Scientist: The surface this antibody Fv covers is mostly a charged helix near the target's N-terminus, plus neighbouring loops. The target is a bacterial polymerase nucleotidyl transferase domain-containing protein.

Its sequence is: MTNKEEILFYLRQFKKEKKERYSILRVGVFGSVARDDMTAESDIDVVVELGKADLFYLIGIKQELEEALHRKVDIIRYRNNMNAFLKQRIDKEAVYV

The starting binder is: VH: QVQLVQSGAEVKKPGASVKVSCKASGYHFTSYSMHWVRQAPGQGLEWMGYISPSNGYTKYNEKFKGKATMTSDTSASTAYMELSSLRSDDTAVYYCARRSSNHFGFLYWGQGTTVTVSS VL: DIVMTQSPSTLSASVGDRVTITCKASQSIDDGLAWYQQKPGKAPKLLISDASKLQSGVPSRFSGSGSGTEFTLTISSLQPDDFATYFCQQDNFLPLTFGQGTKLEIK

Structure prediction before any mutation:
Amino acid sequence: MTNKEEILFYLRQFKKEKKERYSILRVGVFGSVARDDMTAESDIDVVVELGKADLFYLIGIKQELEEALHRKVDIIRYRNNMNAFLKQRIDKEAVYV
Amino acid sequence: QVQLVQSGAEVKKPGASVKVSCKASGYHFTSYSMHWVRQAPGQGLEWMGYISPSNGYTKYNEKFKGKATMTSDTSASTAYMELSSLRSDDTAVYYCARRSSNHFGFLYWGQGTTVTVSS
Amino acid sequence: DIVMTQSPSTLSASVGDRVTITCKASQSIDDGLAWYQQKPGKAPKLLISDASKLQSGVPSRFSGSGSGTEFTLTISSLQPDDFATYFCQQDNFLPLTFGQGTKLEIK
């Protein structure tokens, strides 16, 4: 089972190794991981900023993270025009690596 | 405000064991792993491993597998490291350390616990 | 394991001098390098993370640079308080590893 520090440690390595492959500008966590209330059943909420808007990049990132972390990953691409409630939540609580 | 306070110095004979404690305050104990780093007299720093207090997961530097056992007590916000079958070359200062909030580098350190093993 | 090699092992300098300490990694660690200061009887103090990010409260005379395998810590104008041992540490791969240290002695 992976805790917050191990999730963030892996995301840091993932960003450094995969930045060019997926055009990653930023990657971070929000939700229960970021709030320090993660349970054994919690999904990992991941936010990414990409240099190119590409659905296959999101699918690839999600798949690699789920394989490495052995947990379900909910991935969101950050956009200025995204759902306002979700954007406010991410802006308030996200932890970026 | 983050503080890591370690147990006091220990003098032990070869073959004994010792358990060093690291009491954490000023943050949510289960949100960060606790790392252990040793420093033999006049020597550099060696990373020993960490424990994840949220689920008890441990990761050891292979060099210290079988020597060190890391545990934690979430209700006491305290991490522990037990050293078994002590030898004179286990004489060192042992530090607990926690990463920064963005998880880069060790920002917070305990004051260190000197373990002396004398034959 | 990634071997971190510091140079020099000992450095003597005067107050006001510009001092440079070098750290070399046995393989690329990108920018995953931290620098620590340690005074006798004290725990290490984090100065710089990510090769060049100065920690809050660390004097601006300290700076870090480098990427890949070669990194430097620079003190632009040495002060008496800077007498200490300095360690680099790669923070990118397990096991985490430290350089052997550089003792900075003030003449």

Colleague: All structures and binding effects here are computed, not measured. H: and L: mark the binder's heavy and light chains, each numbered sequentially, and unprefixed residues are the target's. Each variant is built on, and compared with, the best so far, our working design.

Scientist: Does L:p.Asp31Phe, in CDR-L1, cost us anything in binding?

Colleague: Yes, predicted binding drops. L:Asp31 forms a salt bridge with Lys16, which phenylalanine cannot do. That may contribute, but the variant has no reliable pose to confirm it.

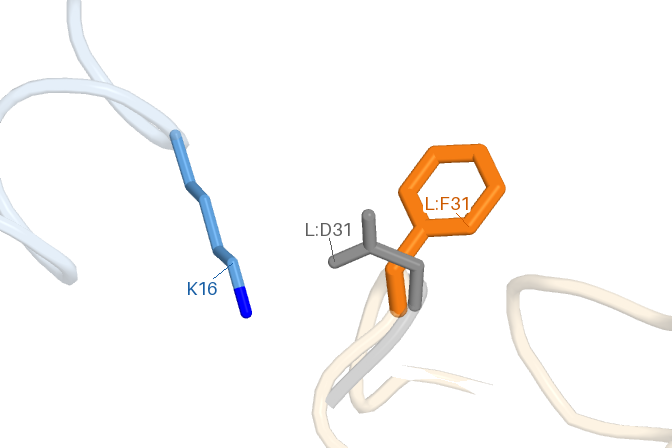
L:p.Asp31Phe beside Lys16, with the old side chain gray, the new one orange and target residues blue. The close-ups each come from a single predicted structure, whose polar contacts are dashed; the text goes by what most predictions agree on, which may be fewer bonds.

Scientist: Would L:p.Gly32Trp, next door, be a step backward?

Colleague: No, the prediction is more like standing still. Glycine only grazes Lys16, while tryptophan rests against Arg12, and the Lys16 salt bridge passes from L:Asp31 to L:Asp30. The bulk brings no net benefit, so glycine stays.

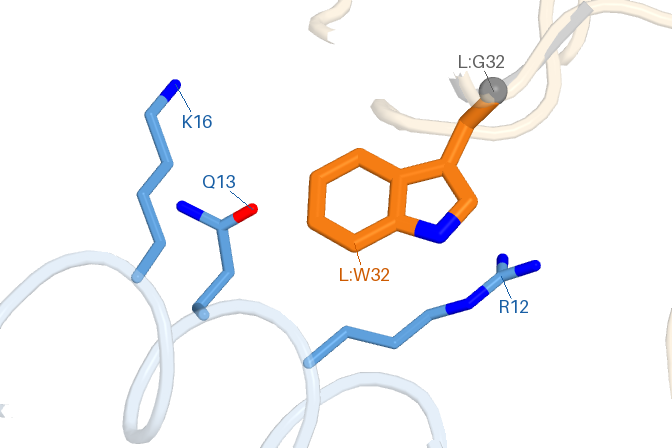
L:p.Gly32Trp with Arg12, Gln13 and Lys16.

Scientist: Is H:p.Tyr50Phe, in CDR-H2, a neutral change?

Colleague: No, it's predicted to be detrimental. The tyrosine lies against Glu6 and hydrogen-bonds to it. The variant cannot be placed confidently, but since only the hydroxyl is removed, that bond probably matters in this design.

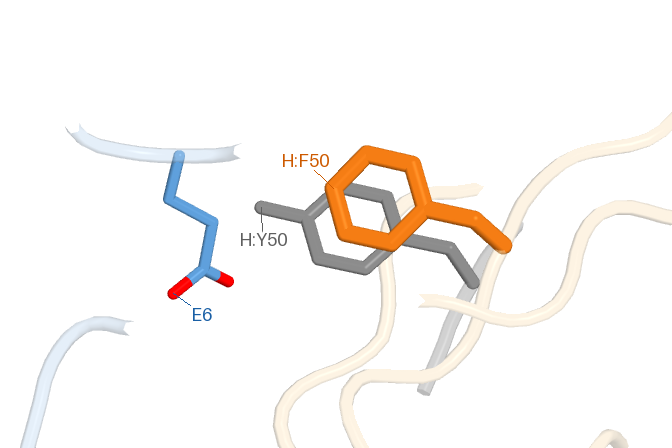
H:p.Tyr50Phe beside Glu6.

Scientist: What does H:p.Ser33Lys, in CDR-H1, do to the strength of the complex?

Colleague: It weakens the modelled complex greatly. The serine hydrogen-bonds to Asn3 and sits against Glu5, with a backbone hydrogen bond there too. No dependable pose emerges for lysine; a long, charged side chain plausibly crowds this spot.

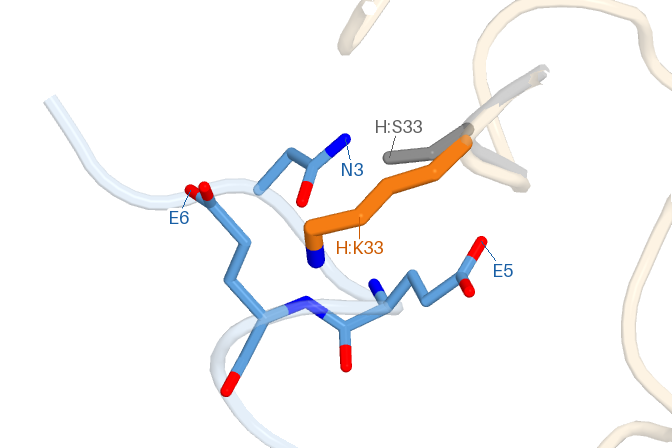
H:p.Ser33Lys with Asn3, Glu5 and Glu6.

Scientist: Is the variant combining H:p.Ser33Gly and L:p.Gly32Ile predicted to strengthen or weaken binding?

Colleague: It's predicted to weaken it sharply. Glycine removes the hydroxyl that bonds to Asn3, while isoleucine puts a branched hydrocarbon near Lys16. With two changes and an uncertain pose, neither can take the blame alone.

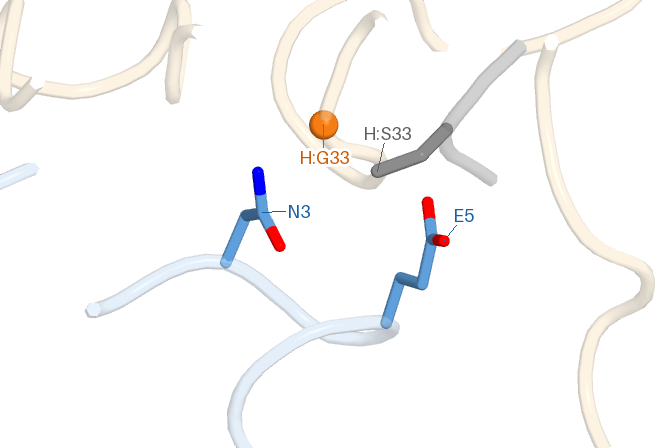
H:p.Ser33Gly with Asn3 and Glu5.

Scientist: Does pairing H:p.Ser52Arg in CDR-H2 with L:p.Asp91Ser in CDR-L3 cost us anything?

Colleague: Yes, a great deal of predicted binding. H:Ser52 hydrogen-bonds to Asn3, and L:Asp91 holds Arg12 through a salt bridge, packing and a backbone hydrogen bond. Added bulk, lost charge or both could be responsible; the new contacts are unresolved.

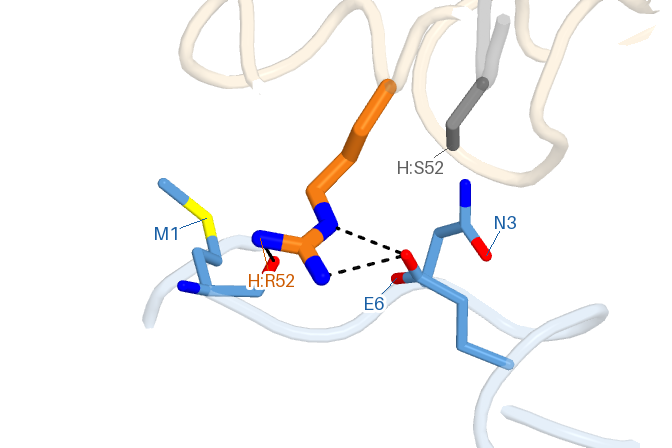
H:p.Ser52Arg with Met1, Asn3 and Glu6.

Scientist: Would H:p.Arg99Tyr, in CDR-H3, be a step backward?

Colleague: Yes, computed binding worsens severely. The arginine lies against Glu5 and Phe9 and forms a salt bridge with Glu5. Tyrosine yields no trustworthy pose. I infer that arginine's contacts outweigh the drawback of sitting near the similarly positive Arg12.

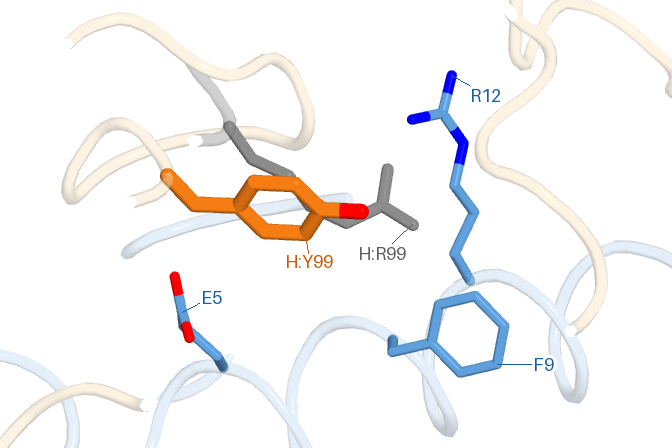
H:p.Arg99Tyr with Glu5, Phe9 and Arg12.

Scientist: Is H:p.Ser33Asn neutral as far as binding goes?

Colleague: No, it's predicted to be beneficial, and it enters the working design. Asparagine keeps serine's contacts with Asn3 and Glu5, but the pose shifts. New hydrogen bonds join H:Tyr32 to Asp36, H:Ser54 to the Met1 backbone, and the backbones of H:Ser31 and Lys4. H:Arg99 also no longer sits close to Arg12. These gains apparently outweigh losing the H:His103 contact with Leu8 and the L:Asp31 bridge to Lys16.

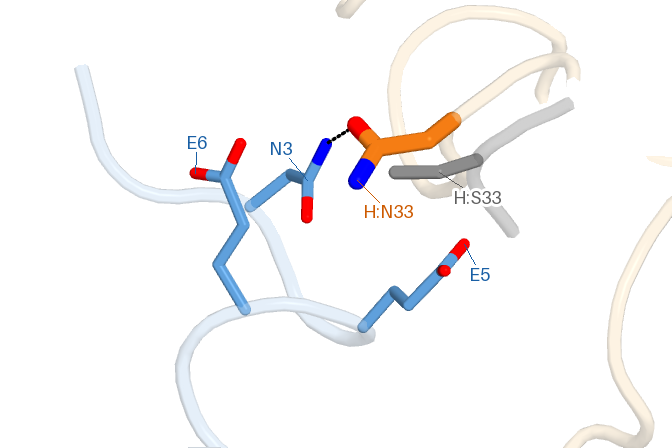
H:p.Ser33Asn with Asn3, Glu5 and Glu6.

Scientist: What does L:p.Gly32Asp do to the strength of the complex?

Colleague: It strengthens the predicted complex, so we carry it forward. Glycine hardly reaches Arg12 in this pose, whereas aspartate lies against it and forms salt bridges with both Arg12 and Lys16. Those residues are one helical turn apart, so a single carboxylate can engage both, which likely explains the gain.

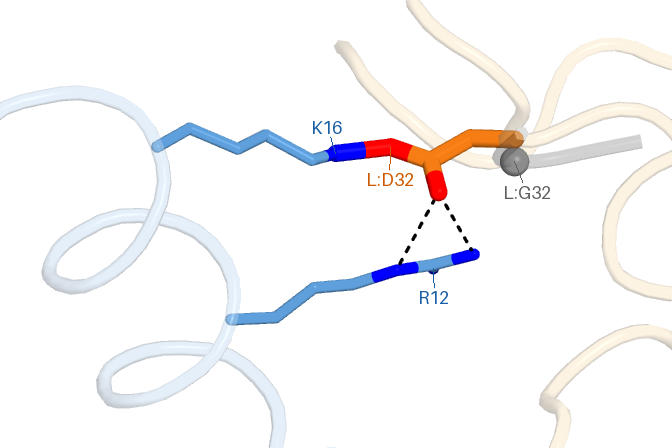
L:p.Gly32Asp with Arg12 and Lys16.

Scientist: Is the H:p.Asn33Ala variant predicted to strengthen or weaken binding?

Colleague: Predicted to weaken it. Alanine still touches Glu5 but loses the hydrogen bonds to Asn3 and Glu5. The pose shifts, and H:Ser31 loses its backbone-to-backbone bonds with Lys4 and Glu5, although other contacts form. A compact polar side chain seems to help seat this loop.

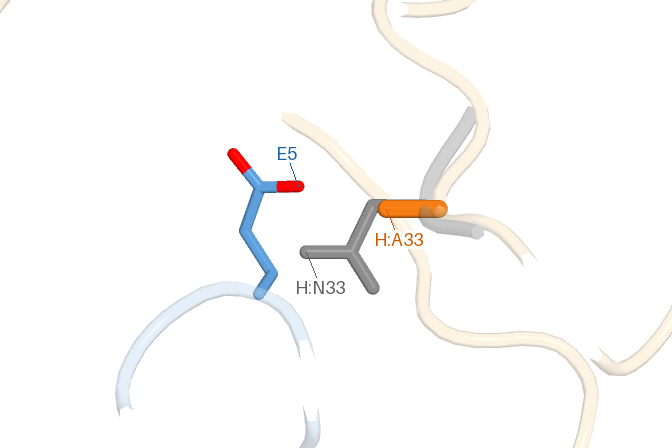
H:p.Asn33Ala beside Glu5.

Scientist: Does L:p.Asp32Gln cost us anything?

Colleague: Yes, binding is expected to fall. Glutamine touches Arg12 and hydrogen-bonds to it, but gives up both salt bridges. Engaging only one of the two basic residues is probably the shortcoming.

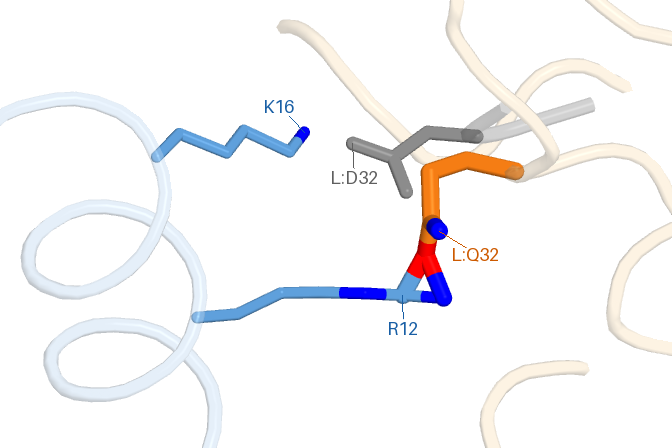
L:p.Asp32Gln with Arg12 and Lys16.

Scientist: Would H:p.Ser31His, in CDR-H1, be a step backward?

Colleague: No, predicted binding stays about level, and serine remains. Histidine packs against Asp36 and Asp37 and bonds to the backbones of Asp36 and Met38. However, serine's backbone bond to Glu5 goes, as does the L:Asp50 salt bridge with Arg12. The gains and losses seem to cancel.

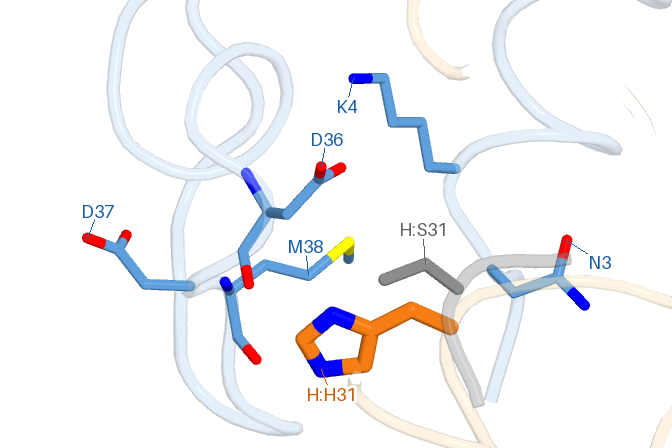
H:p.Ser31His with Asn3, Lys4, Asp36, Asp37 and Met38.

Scientist: Is L:p.Asp32Ser together with L:p.Asp50Glu, in CDR-L2, neutral?

Colleague: No, the pair is computed to be beneficial, and both join the working design. L:Ser32 replaces the salt bridges to Arg12 and Lys16 with hydrogen bonds, while L:Glu50 only brushes Arg12, which L:Asp50 bridges. Elsewhere, H:Asn102 gains contacts with Val95 and the Tyr96 backbone, and L:Asn92 bonds to Lys16. Those may compensate, but the contacts don't fully explain the gain, and neither change is tested alone.

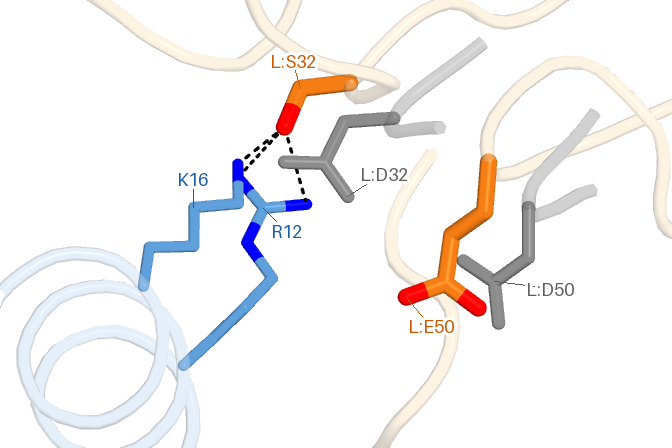
L:p.Asp32Ser and L:p.Asp50Glu with Arg12 and Lys16.

Scientist: What does L:p.Ser32Gln do to the complex?

Colleague: It weakens it substantially in the prediction. Glutamine again engages Arg12 without Lys16, and across the interface H:Asn33 loses its contacts with Glu6. The longer side chain may fit poorly between the basic residues and disturb how the binder sits.

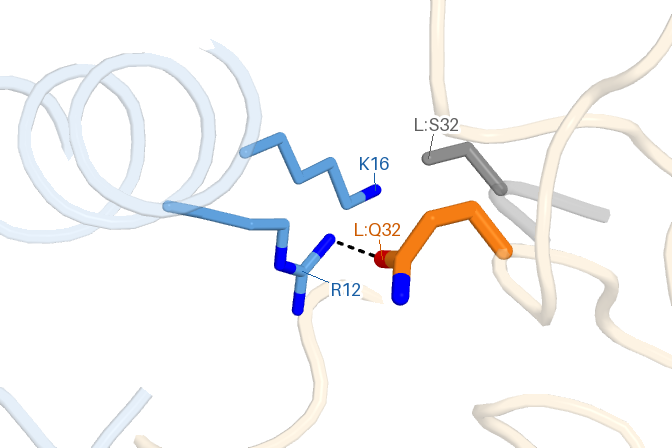
L:p.Ser32Gln with Arg12 and Lys16.

Scientist: Is H:p.Phe104Asp, in CDR-H3, predicted to strengthen or weaken binding?

Colleague: Predicted to weaken it greatly. The ring nestles against Leu8, Phe9, Arg12 and Val97, whereas aspartate offers just a salt bridge to Arg12. A charge pair appears to be a poor substitute for covering this largely hydrophobic patch.

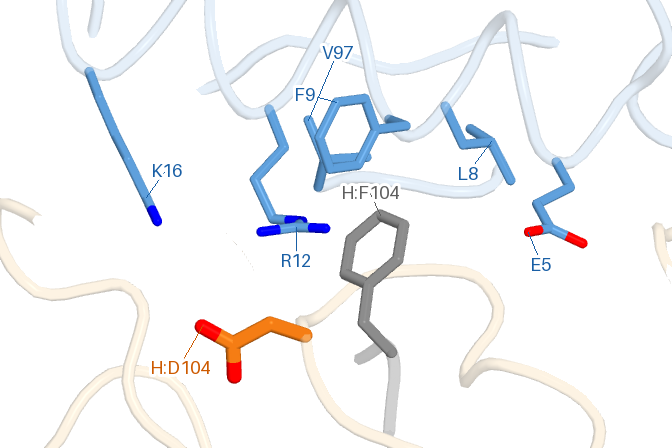
H:p.Phe104Asp with Glu5, Leu8, Phe9, Arg12, Lys16 and Val97.

Scientist: Which design comes out best overall?

Colleague: The one carrying H:p.Ser33Asn, L:p.Gly32Ser and L:p.Asp50Glu relative to the start. Its predicted binding is far better, and its interface is modelled with confidence.

Its sequence is: VH: QVQLVQSGAEVKKPGASVKVSCKASGYHFTSYNMHWVRQAPGQGLEWMGYISPSNGYTKYNEKFKGKATMTSDTSASTAYMELSSLRSDDTAVYYCARRSSNHFGFLYWGQGTTVTVSS VL: DIVMTQSPSTLSASVGDRVTITCKASQSIDDSLAWYQQKPGKAPKLLISEASKLQSGVPSRFSGSGSGTEFTLTISSLQPDDFATYFCQQDNFLPLTFGQGTKLEIK

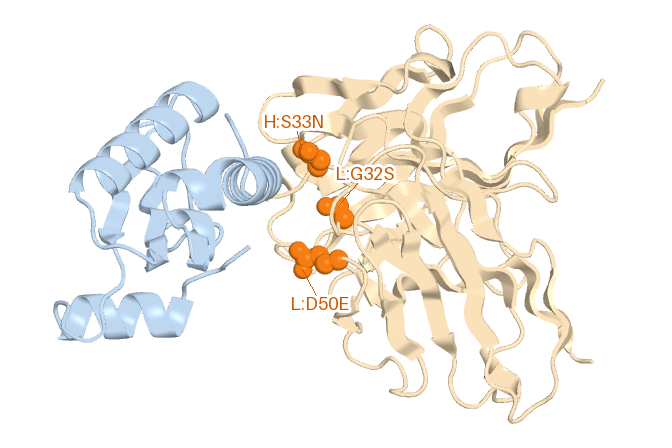
The whole final complex, with the target pale blue, the binder pale orange and side chains that differ from the start as orange spheres.

Scientist: So what does this target want from a binder?

Colleague: At the start of the helix, the predictions favor compact hydrogen-bonding residues: H:Asn33 against Asn3, Glu5 and Glu6, supported by H:Ser31, H:Ser52 and H:Ser54. Glu5 takes a positive partner, H:Arg99, and a hydrogen bond from H:His35. The patch of Leu8, Phe9 and Val97 suits a hydrophobic ring, H:Phe104.

Further along, they favor the acidic L:Asp91 and L:Asp30 facing Arg12 and Lys16 respectively, with L:Asn92 bonding to Gln13 and Lys16. A short polar residue such as L:Ser32 does well by reaching both basic side chains.

They argue against lysine or alanine in place of H:Asn33, glutamine in place of L:Ser32, tyrosine in place of H:Arg99, and trading the packing of H:Phe104 for another salt bridge.